Substitutions in a nanobody against zebrafish WDR83

The nanobody covers a patch of loops and strands on WD repeat domain-containing protein 83 (wdr83) from Danio rerio, a surface where acidic and basic side chains lie among nonpolar ones. Nothing here is measured in a lab: the structures and the effects of substitutions are all computed predictions.

Target sequence: MAFPQPRPQAPQLPQHLWRTVDCQQGAVRAVRFNADGNYLLTCGSDKSLKLWSVSRGTLLKTYSGHGYEVLDADGSYDNSQLCSCSSDKTVILWDVASGQVTRKLRGHAGKVNCVQFNEEATVMLSGSIDGTVRCWDTRSRRMEPIQILDESQDGISSLKVSEHELLTGSVDGRVRRYDLRMGQLQVDYIGSPITCVCFSRDGQCTLSSSLDSTVRLLDKSTGEMLGEYSGHVNKGYKLDCCLTDKDTHVLSCSEDGHVYYWDLVEGSLTLKLPVGKAVVQSLSFHPTEPRLLTSMEGRVQVWGAEPEDAAENES

Starting nanobody: QVQLVETGGGLVQPGGSLRLSCTASGFTFSTYAMNWVRQAPGKGLEWLSGISSGGSYTSYADSVKGRFTISRDNAKNTLYLQMNSLQPDDTAVYFCARDTSSGWYLEDAFDIWGQGTQVTVSS

Predicted starting complex, target first:
Amino acid sequence: MAFPQPRPQAPQLPQHLWRTVDCQQGAVRAVRFNADGNYLLTCGSDKSLKLWSVSRGTLLKTYSGHGYEVLDADGSYDNSQLCSCSSDKTVILWDVASGQVTRKLRGHAGKVNCVQFNEEATVMLSGSIDGTVRCWDTRSRRMEPIQILDESQDGISSLKVSEHELLTGSVDGRVRRYDLRMGQLQVDYIGSPITCVCFSRDGQCTLSSSLDSTVRLLDKSTGEMLGEYSGHVNKGYKLDCCLTDKDTHVLSCSEDGHVYYWDLVEGSLTLKLPVGKAVVQSLSFHPTEPRLLTSMEGRVQVWGAEPEDAAENES
Amino acid sequence: QVQLVETGGGLVQPGGSLRLSCTASGFTFSTYAMNWVRQAPGKGLEWLSGISSGGSYTSYADSVKGRFTISRDNAKNTLYLQMNSLQPDDTAVYFCARDTSSGWYLEDAFDIWGQGTQVTVSS
């Protein structure tokens, strides 16, 4: 029995195509890993939400109930629940196993662009073009939000929850960070419509993408800009950005059909990954492994740090 | 009934100014991006400017940058276009149009149009 020699290590960046999934959902507006990274969610312009096995690339379940495009989704930490949001102005809480709608939540005055559970899945948070963030109790039978945040002067494009903090991005060019425990708000002015926000893995920085084709890394506590990443095209689409599993690189979708990778510290372009010839609308990075999901039109691709065939050579 | 009505057109001398208005009814104006488009005699449609649903983001065609200013008053359901330094080649019918992408997705796909208002720049 012979084992292949380890290759000399390049950076552990997902650049090798493992799988292509034609989702049959029209355009896929968002692609998301679940909390453990073993499943992925696809949000379809055909009004469907679908759950897939990452390793097998197989459809596990279709969730139908939205009246228009599904724009974002999230899975609870225990894989028992999903939430989704739509151009139909609603947020839906789903039971994963049965596929049934647990709640269909109304109140937003326009498209709901983003949705996420808090860590304990006791709350869903949703952000809308109506400029509000709404907080919904997942365990209560109430259909009213438990809190409405209306600080934004224009639509909410993106939100992320970490511990007791909520990070939001708005078309008004501001990134807002709420301490939900203490009721405090910090505002960072970027000056161009925000398309995506996230926390660094170590929780010390925030990352934002905006319609000036620039991704920015800020110190969370001071608001000081620590890094600025450009060269991609983001002029008219809500494109995703993220950090790698170990906070070594910054990623962004692009309207030119690539995913861009920059070294976090140096700011230099490390990789321009060719995904296709259309807008790369969404991406999601695996929670703990160098694995990436991309969506482009109706197609989702899974990328890994090494060729999948190389792993199979051991048999 | 969903409706957009443009007003404020007319005859103006070269170098002059006009302010166009577009009043919206029948839908939630504040959750849609809005646009101005014009059509000169014998020519196709030309997109001029767009504004986000909350009014915080604007964009302009190169042909009108620095001369035209788009704005909106969501409390009055009204879209505006301030046109300065007008020249004879600005002569056209001006339309307001509702963006199908609802405020931040600028694909230039417009589902509701006004009837237009004539602007004529002549000495």

Numbering runs sequentially along each chain, without an antibody scheme. In the starting model, the binder's CDR2 loop hydrogen-bonds to target D154 through residues 52 to 56, and its Y57 rests on target P193 and L211. CDR1 touches the target near D130, while CDR3 reaches from target K111 to Y237. Each variant is made from the baseline, the best design so far.

Variant 1 changes G to W at position 103 and W to E at position 104, in CDR3. The glycine only grazes target I129, while the original tryptophan hydrogen-bonds to target N113 and lies against I129, V171 and K238. Predicted binding is about the same, and the baseline stays. The new W103 covers target I156, S157, V171 and K238, and E104 forms a salt bridge with target R29 and a hydrogen bond to Q281. One tryptophan may be standing in for the other.

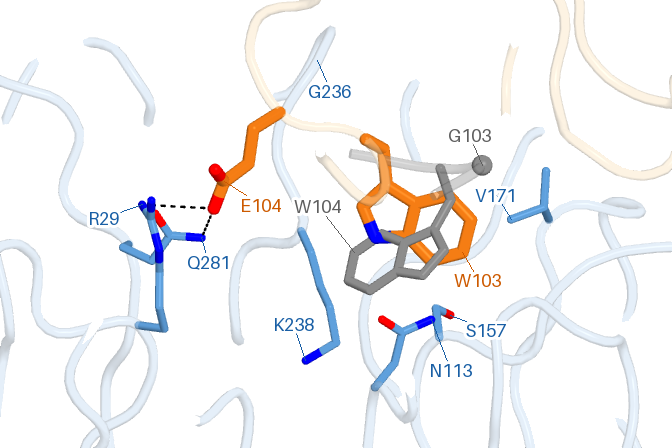
G103W and W104E near target R29, V171, K238 and Q281, with the old binder laid onto the new pose; old side chains are gray, new ones orange and target residues blue. Throughout, dashed lines are the polar contacts of just the one model drawn; the discussion ignores those that don't recur across predictions.

Variant 2 changes S to T at position 56 in CDR2. The serine sits against target D154 and D172, hydrogen-bonding to D154 and the backbone of V171. The substitution is predicted to improve binding and joins the baseline. Threonine keeps the D154 and D172 contacts, gives up the V171 bond and also touches target Q153. Its extra methyl group may give a closer fit, at least in this background.

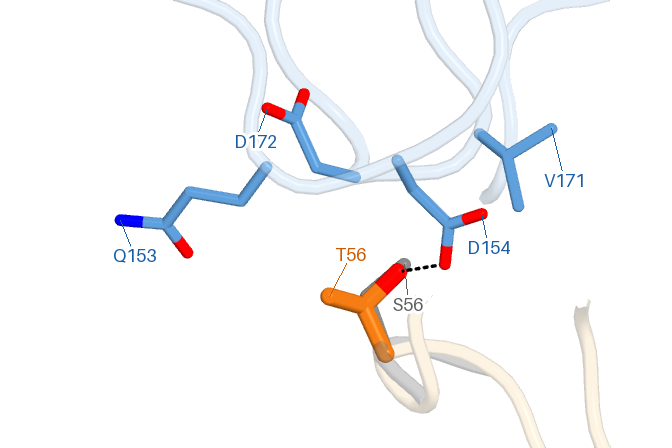
S56T beside target Q153, D154, V171 and D172.

Variant 3 changes W to E at position 104 alone. In the current baseline, this tryptophan lies on target S157 and V171. The modelled interaction gets weaker, so the tryptophan stays. Glutamate settles instead against target L211, G236 and Y237, and binder G55 loses its backbone bond to target D154. Removing a large ring with no new one to replace it probably leaves nonpolar surface poorly covered.

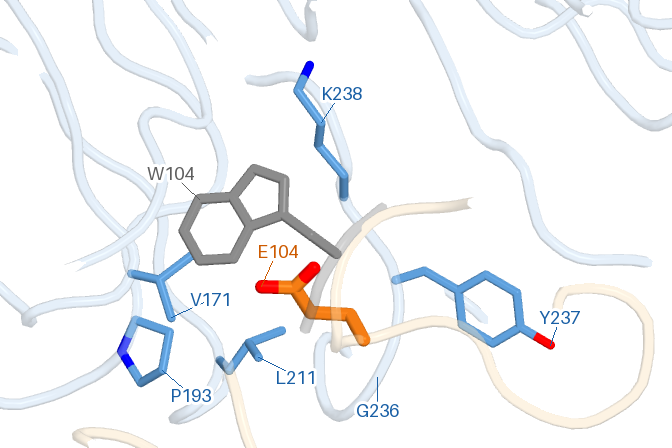
W104E near target V171, L211, G236 and Y237, with the old binder laid onto the new pose.

Variant 4 combines A to W at position 33 in CDR1 with L to F at position 106 in CDR3. The alanine has no persistent contact, and the leucine leans on target Y237. The result is a predicted gain, and both substitutions are carried forward. W33 reaches target V171, while F106 rests on target G236. Broader aromatic packing is a plausible reason, though neither substitution is tested alone.

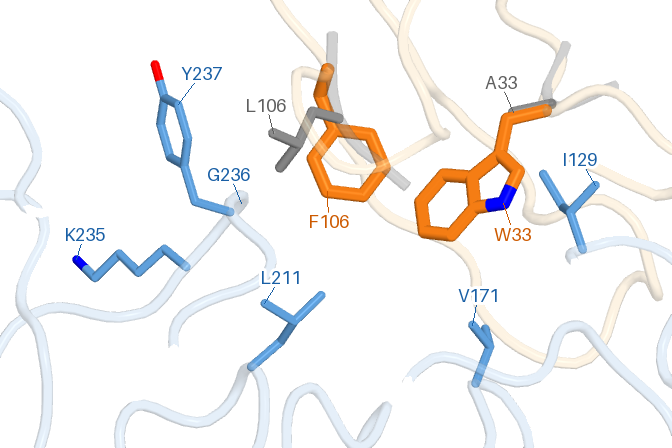
A33W and L106F with target V171, L211, G236 and Y237.

Variant 5 changes T to L at position 31 in CDR1, where threonine fits against target A109, G110 and D130. It scores below the baseline and is dropped. Leucine still touches target A109 and D130 but leaves G110, and binder S53 slips away from target I129. A larger, wholly nonpolar side chain may sit awkwardly against this loop and the nearby aspartate.

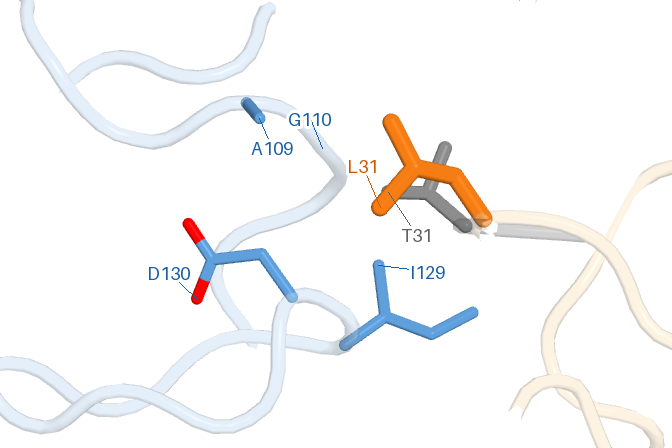
T31L beside target A109, G110, I129 and D130.

Variant 6 pairs W to E at position 104 with F to Y at position 106. The tryptophan now spans target S157, V171, T195, L211, Y237 and K238, and the phenylalanine touches target G236. This is a poorer predicted binder, and neither change is kept. Y106 retains the G236 contact, but E104 reaches only target Y237 and K238, with backbone hydrogen bonds to both. Lost tryptophan packing is the likelier cause, given variant 3, although the tyrosine may contribute.

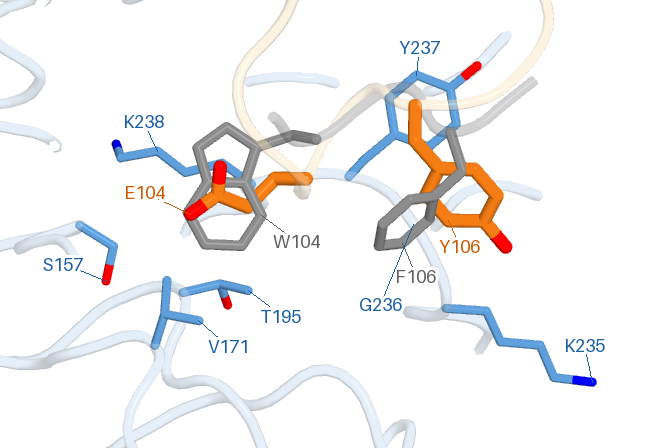
W104E and F106Y near target S157, V171, T195, G236, Y237 and K238.

Variant 7 changes G to W at position 103 and D to G at position 108, both CDR3 sites without a lasting target contact. The modelled interaction is essentially unchanged, and the baseline stands. G108 makes no steady contact either. W103 takes over target S157, V171 and T195 from binder W104, which moves to target R29, L71 and Q281. The rings seem to compete for one patch, which could cancel any benefit.

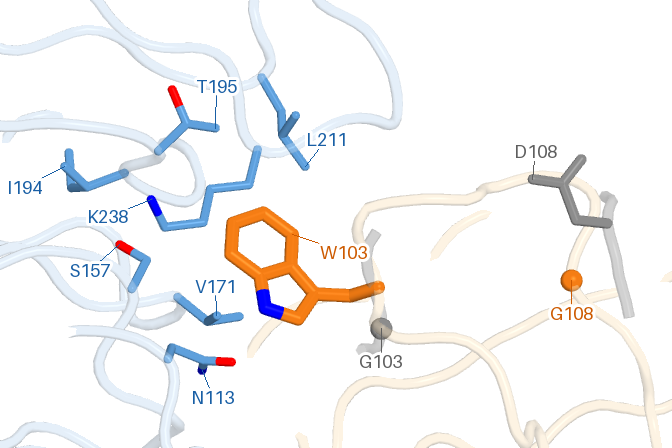
G103W and D108G, with target S157, V171, T195, L211 and K238.

Variant 8 changes T to P at position 100 in CDR3 and G to W at position 103. The threonine's backbone hydrogen-bonds to target K111, and the glycine has no regular partner. It scores level with the baseline and is set aside. Proline loses the K111 bond. W103 meets target S157, Y237 and K238, while binder W104 leaves target S157 and V171 for K235 and G236. Gains and losses may again balance.

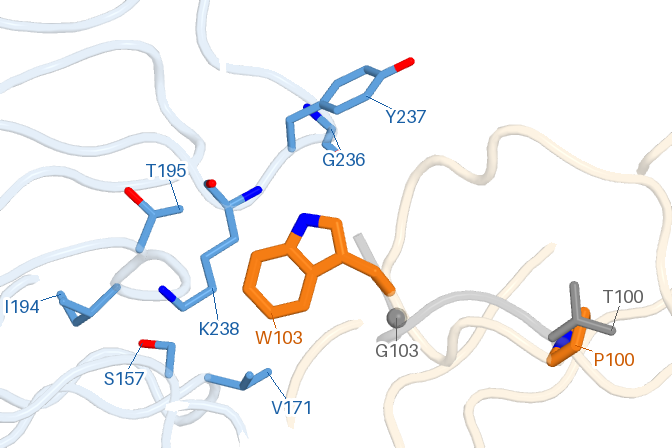
T100P and G103W, with target S157, V171, G236, Y237 and K238.

Variant 9 joins G to W at position 103 with W to A at position 104. The glycine has no settled contact, whereas the original tryptophan stretches from target S157 and V171 to Y237 and K238. There is a slight predicted gain, and the pair enters the baseline. W103 lies against target R29, Y237 and Q281 and forms a backbone hydrogen bond with K238. A104 touches target Y237, binder Y105 moves onto target V171 and L211, and binder S102 bonds to target E69. The small alanine may leave room for the aromatics on either side to share the surface.

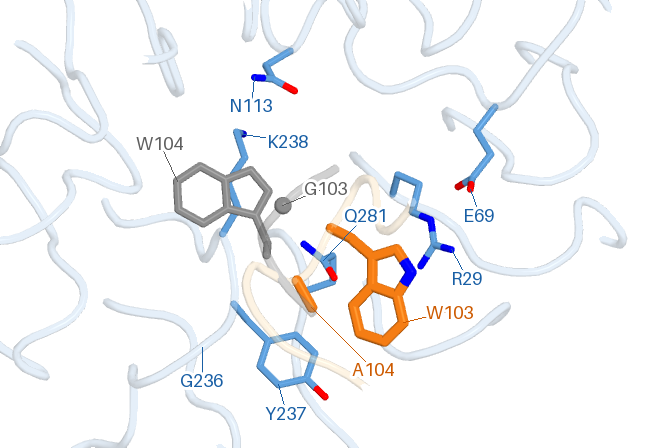
G103W and W104A near target R29, E69, Y237, K238 and Q281.

Variant 10 changes S to M at position 101, a CDR3 residue whose backbone hydrogen-bonds to target K111. The substitution is predicted to impair binding and is discarded. Methionine lies against target E69, binder S102 loses its bond to that glutamate, and binder W103 shifts from target R29 and Q281 to S157 and V171. A long nonpolar side chain probably suits these charged surroundings poorly.

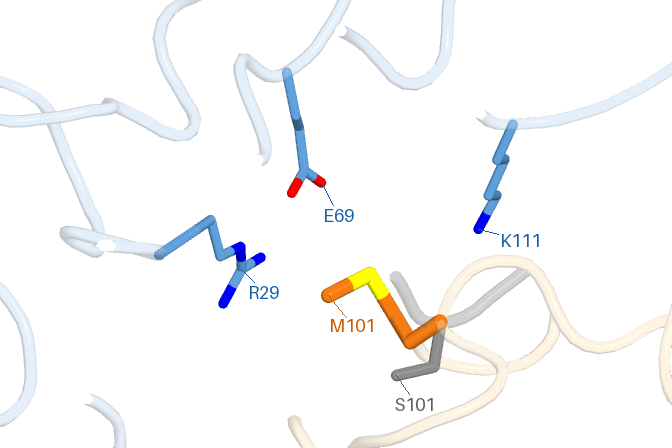
S101M with target R29, E69 and K111.

Variant 11 changes S to Y at position 59 in CDR2 and A to S at position 109 in CDR3. Neither original residue consistently touches the target. Predicted binding holds about steady, so the baseline is retained. The new residues also lack stable contacts, which may be why they matter little, even though binder S101, S102 and W103 lose or change partners.

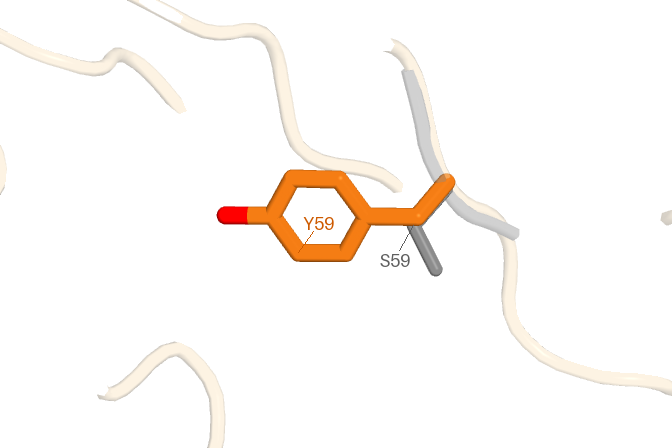
S59Y, with no target residue close enough to be drawn.

Variant 12 changes T to S at position 56, restoring the starting residue. The threonine touches target Q153, D154 and D172 and hydrogen-bonds to D154. The variant scores about the same as the baseline, and threonine remains. Serine keeps the D154 bonds and trades the Q153 contact for a bond to the backbone of target V171. Threonine's earlier advantage apparently depends on the rest of the binder; the local contacts do not explain why.

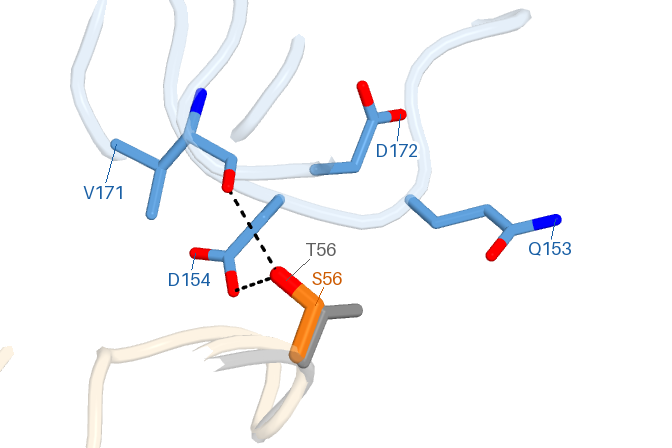
T56S beside target Q153, D154, V171 and D172.

Variant 13 changes S to D at position 101, where the serine's backbone bonds to target K111. Neither a gain nor a loss is predicted, and serine stays. The aspartate's backbone bonds to target S87 instead, and binder S102 lets go of target E69. A short polar side chain seems easier to accommodate here than methionine.

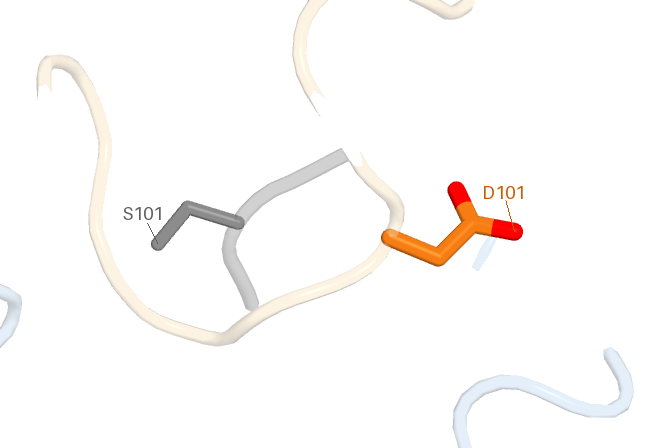
S101D, with the old binder laid onto the new pose and no target residue close enough to be drawn.

Variant 14 changes S to E at position 102 in CDR3, where serine hydrogen-bonds to target E69. The modelled interaction is about as strong as before, leaving the baseline in place. Glutamate rests on target I129, and the backbone bond to target K111 passes from binder S101 to T100. The loop appears able to rearrange around the new charge.

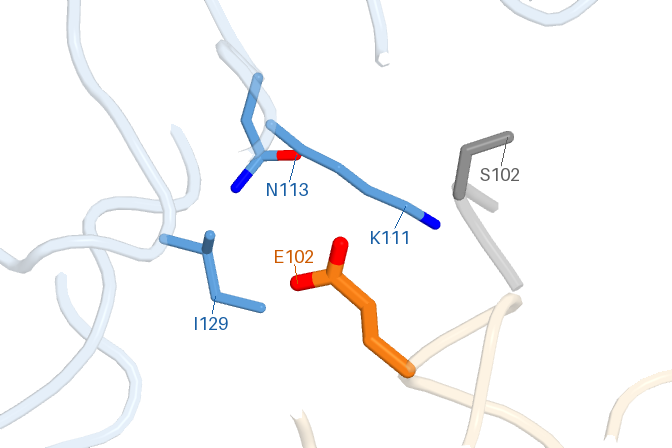
S102E near target K111, N113 and I129, with the old binder laid onto the new pose.

The best design overall is variant 9, which carries W33, T56, W103, A104 and F106. It is a far better predicted binder than the starting nanobody, and its interface is modelled with confidence.

Final nanobody: QVQLVETGGGLVQPGGSLRLSCTASGFTFSTYWMNWVRQAPGKGLEWLSGISSGGTYTSYADSVKGRFTISRDNAKNTLYLQMNSLQPDDTAVYFCARDTSSWAYFEDAFDIWGQGTQVTVSS

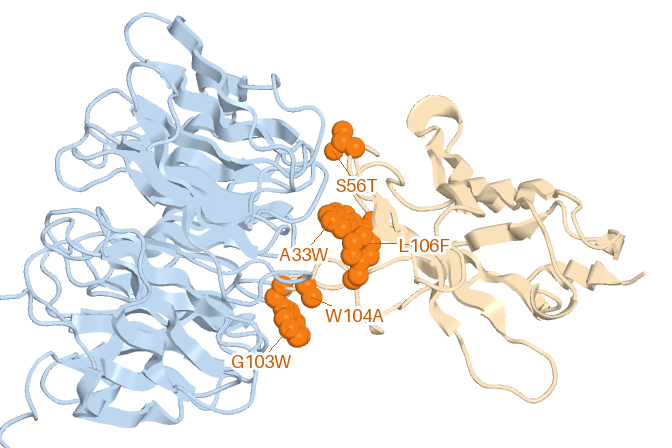
The whole final complex, with the target pale blue, the binder pale orange and side chains that differ from the start as orange spheres.

Against this target, the predictions favor a polar anchor beside broad aromatic packing. Small binder residues at positions 52 to 56 hydrogen-bond to target D154, with threonine or serine acceptable at 56 in the final background, and binder T31 fits against target A109, G110 and D130. The binder's aromatics cover much of the rest: W33 on target V171, Y57 on target P193 and L211, W103 on target R29, Y237 and Q281, and Y105 on target V171, L211, G236 and Y237. Binder F106 arrives together with W33 but has no clear contact in the final model.

In CDR3, the predictions favor a tryptophan at 103 or 104, with a slight preference for W103 beside a small A104, and a short polar residue at 101. They disfavor leucine at binder position 31, methionine at 101, and glutamate at 104 without a tryptophan at 103. Variants with tryptophans at both 103 and 104, or with changes only at positions that stay off the target, bring no predicted gain.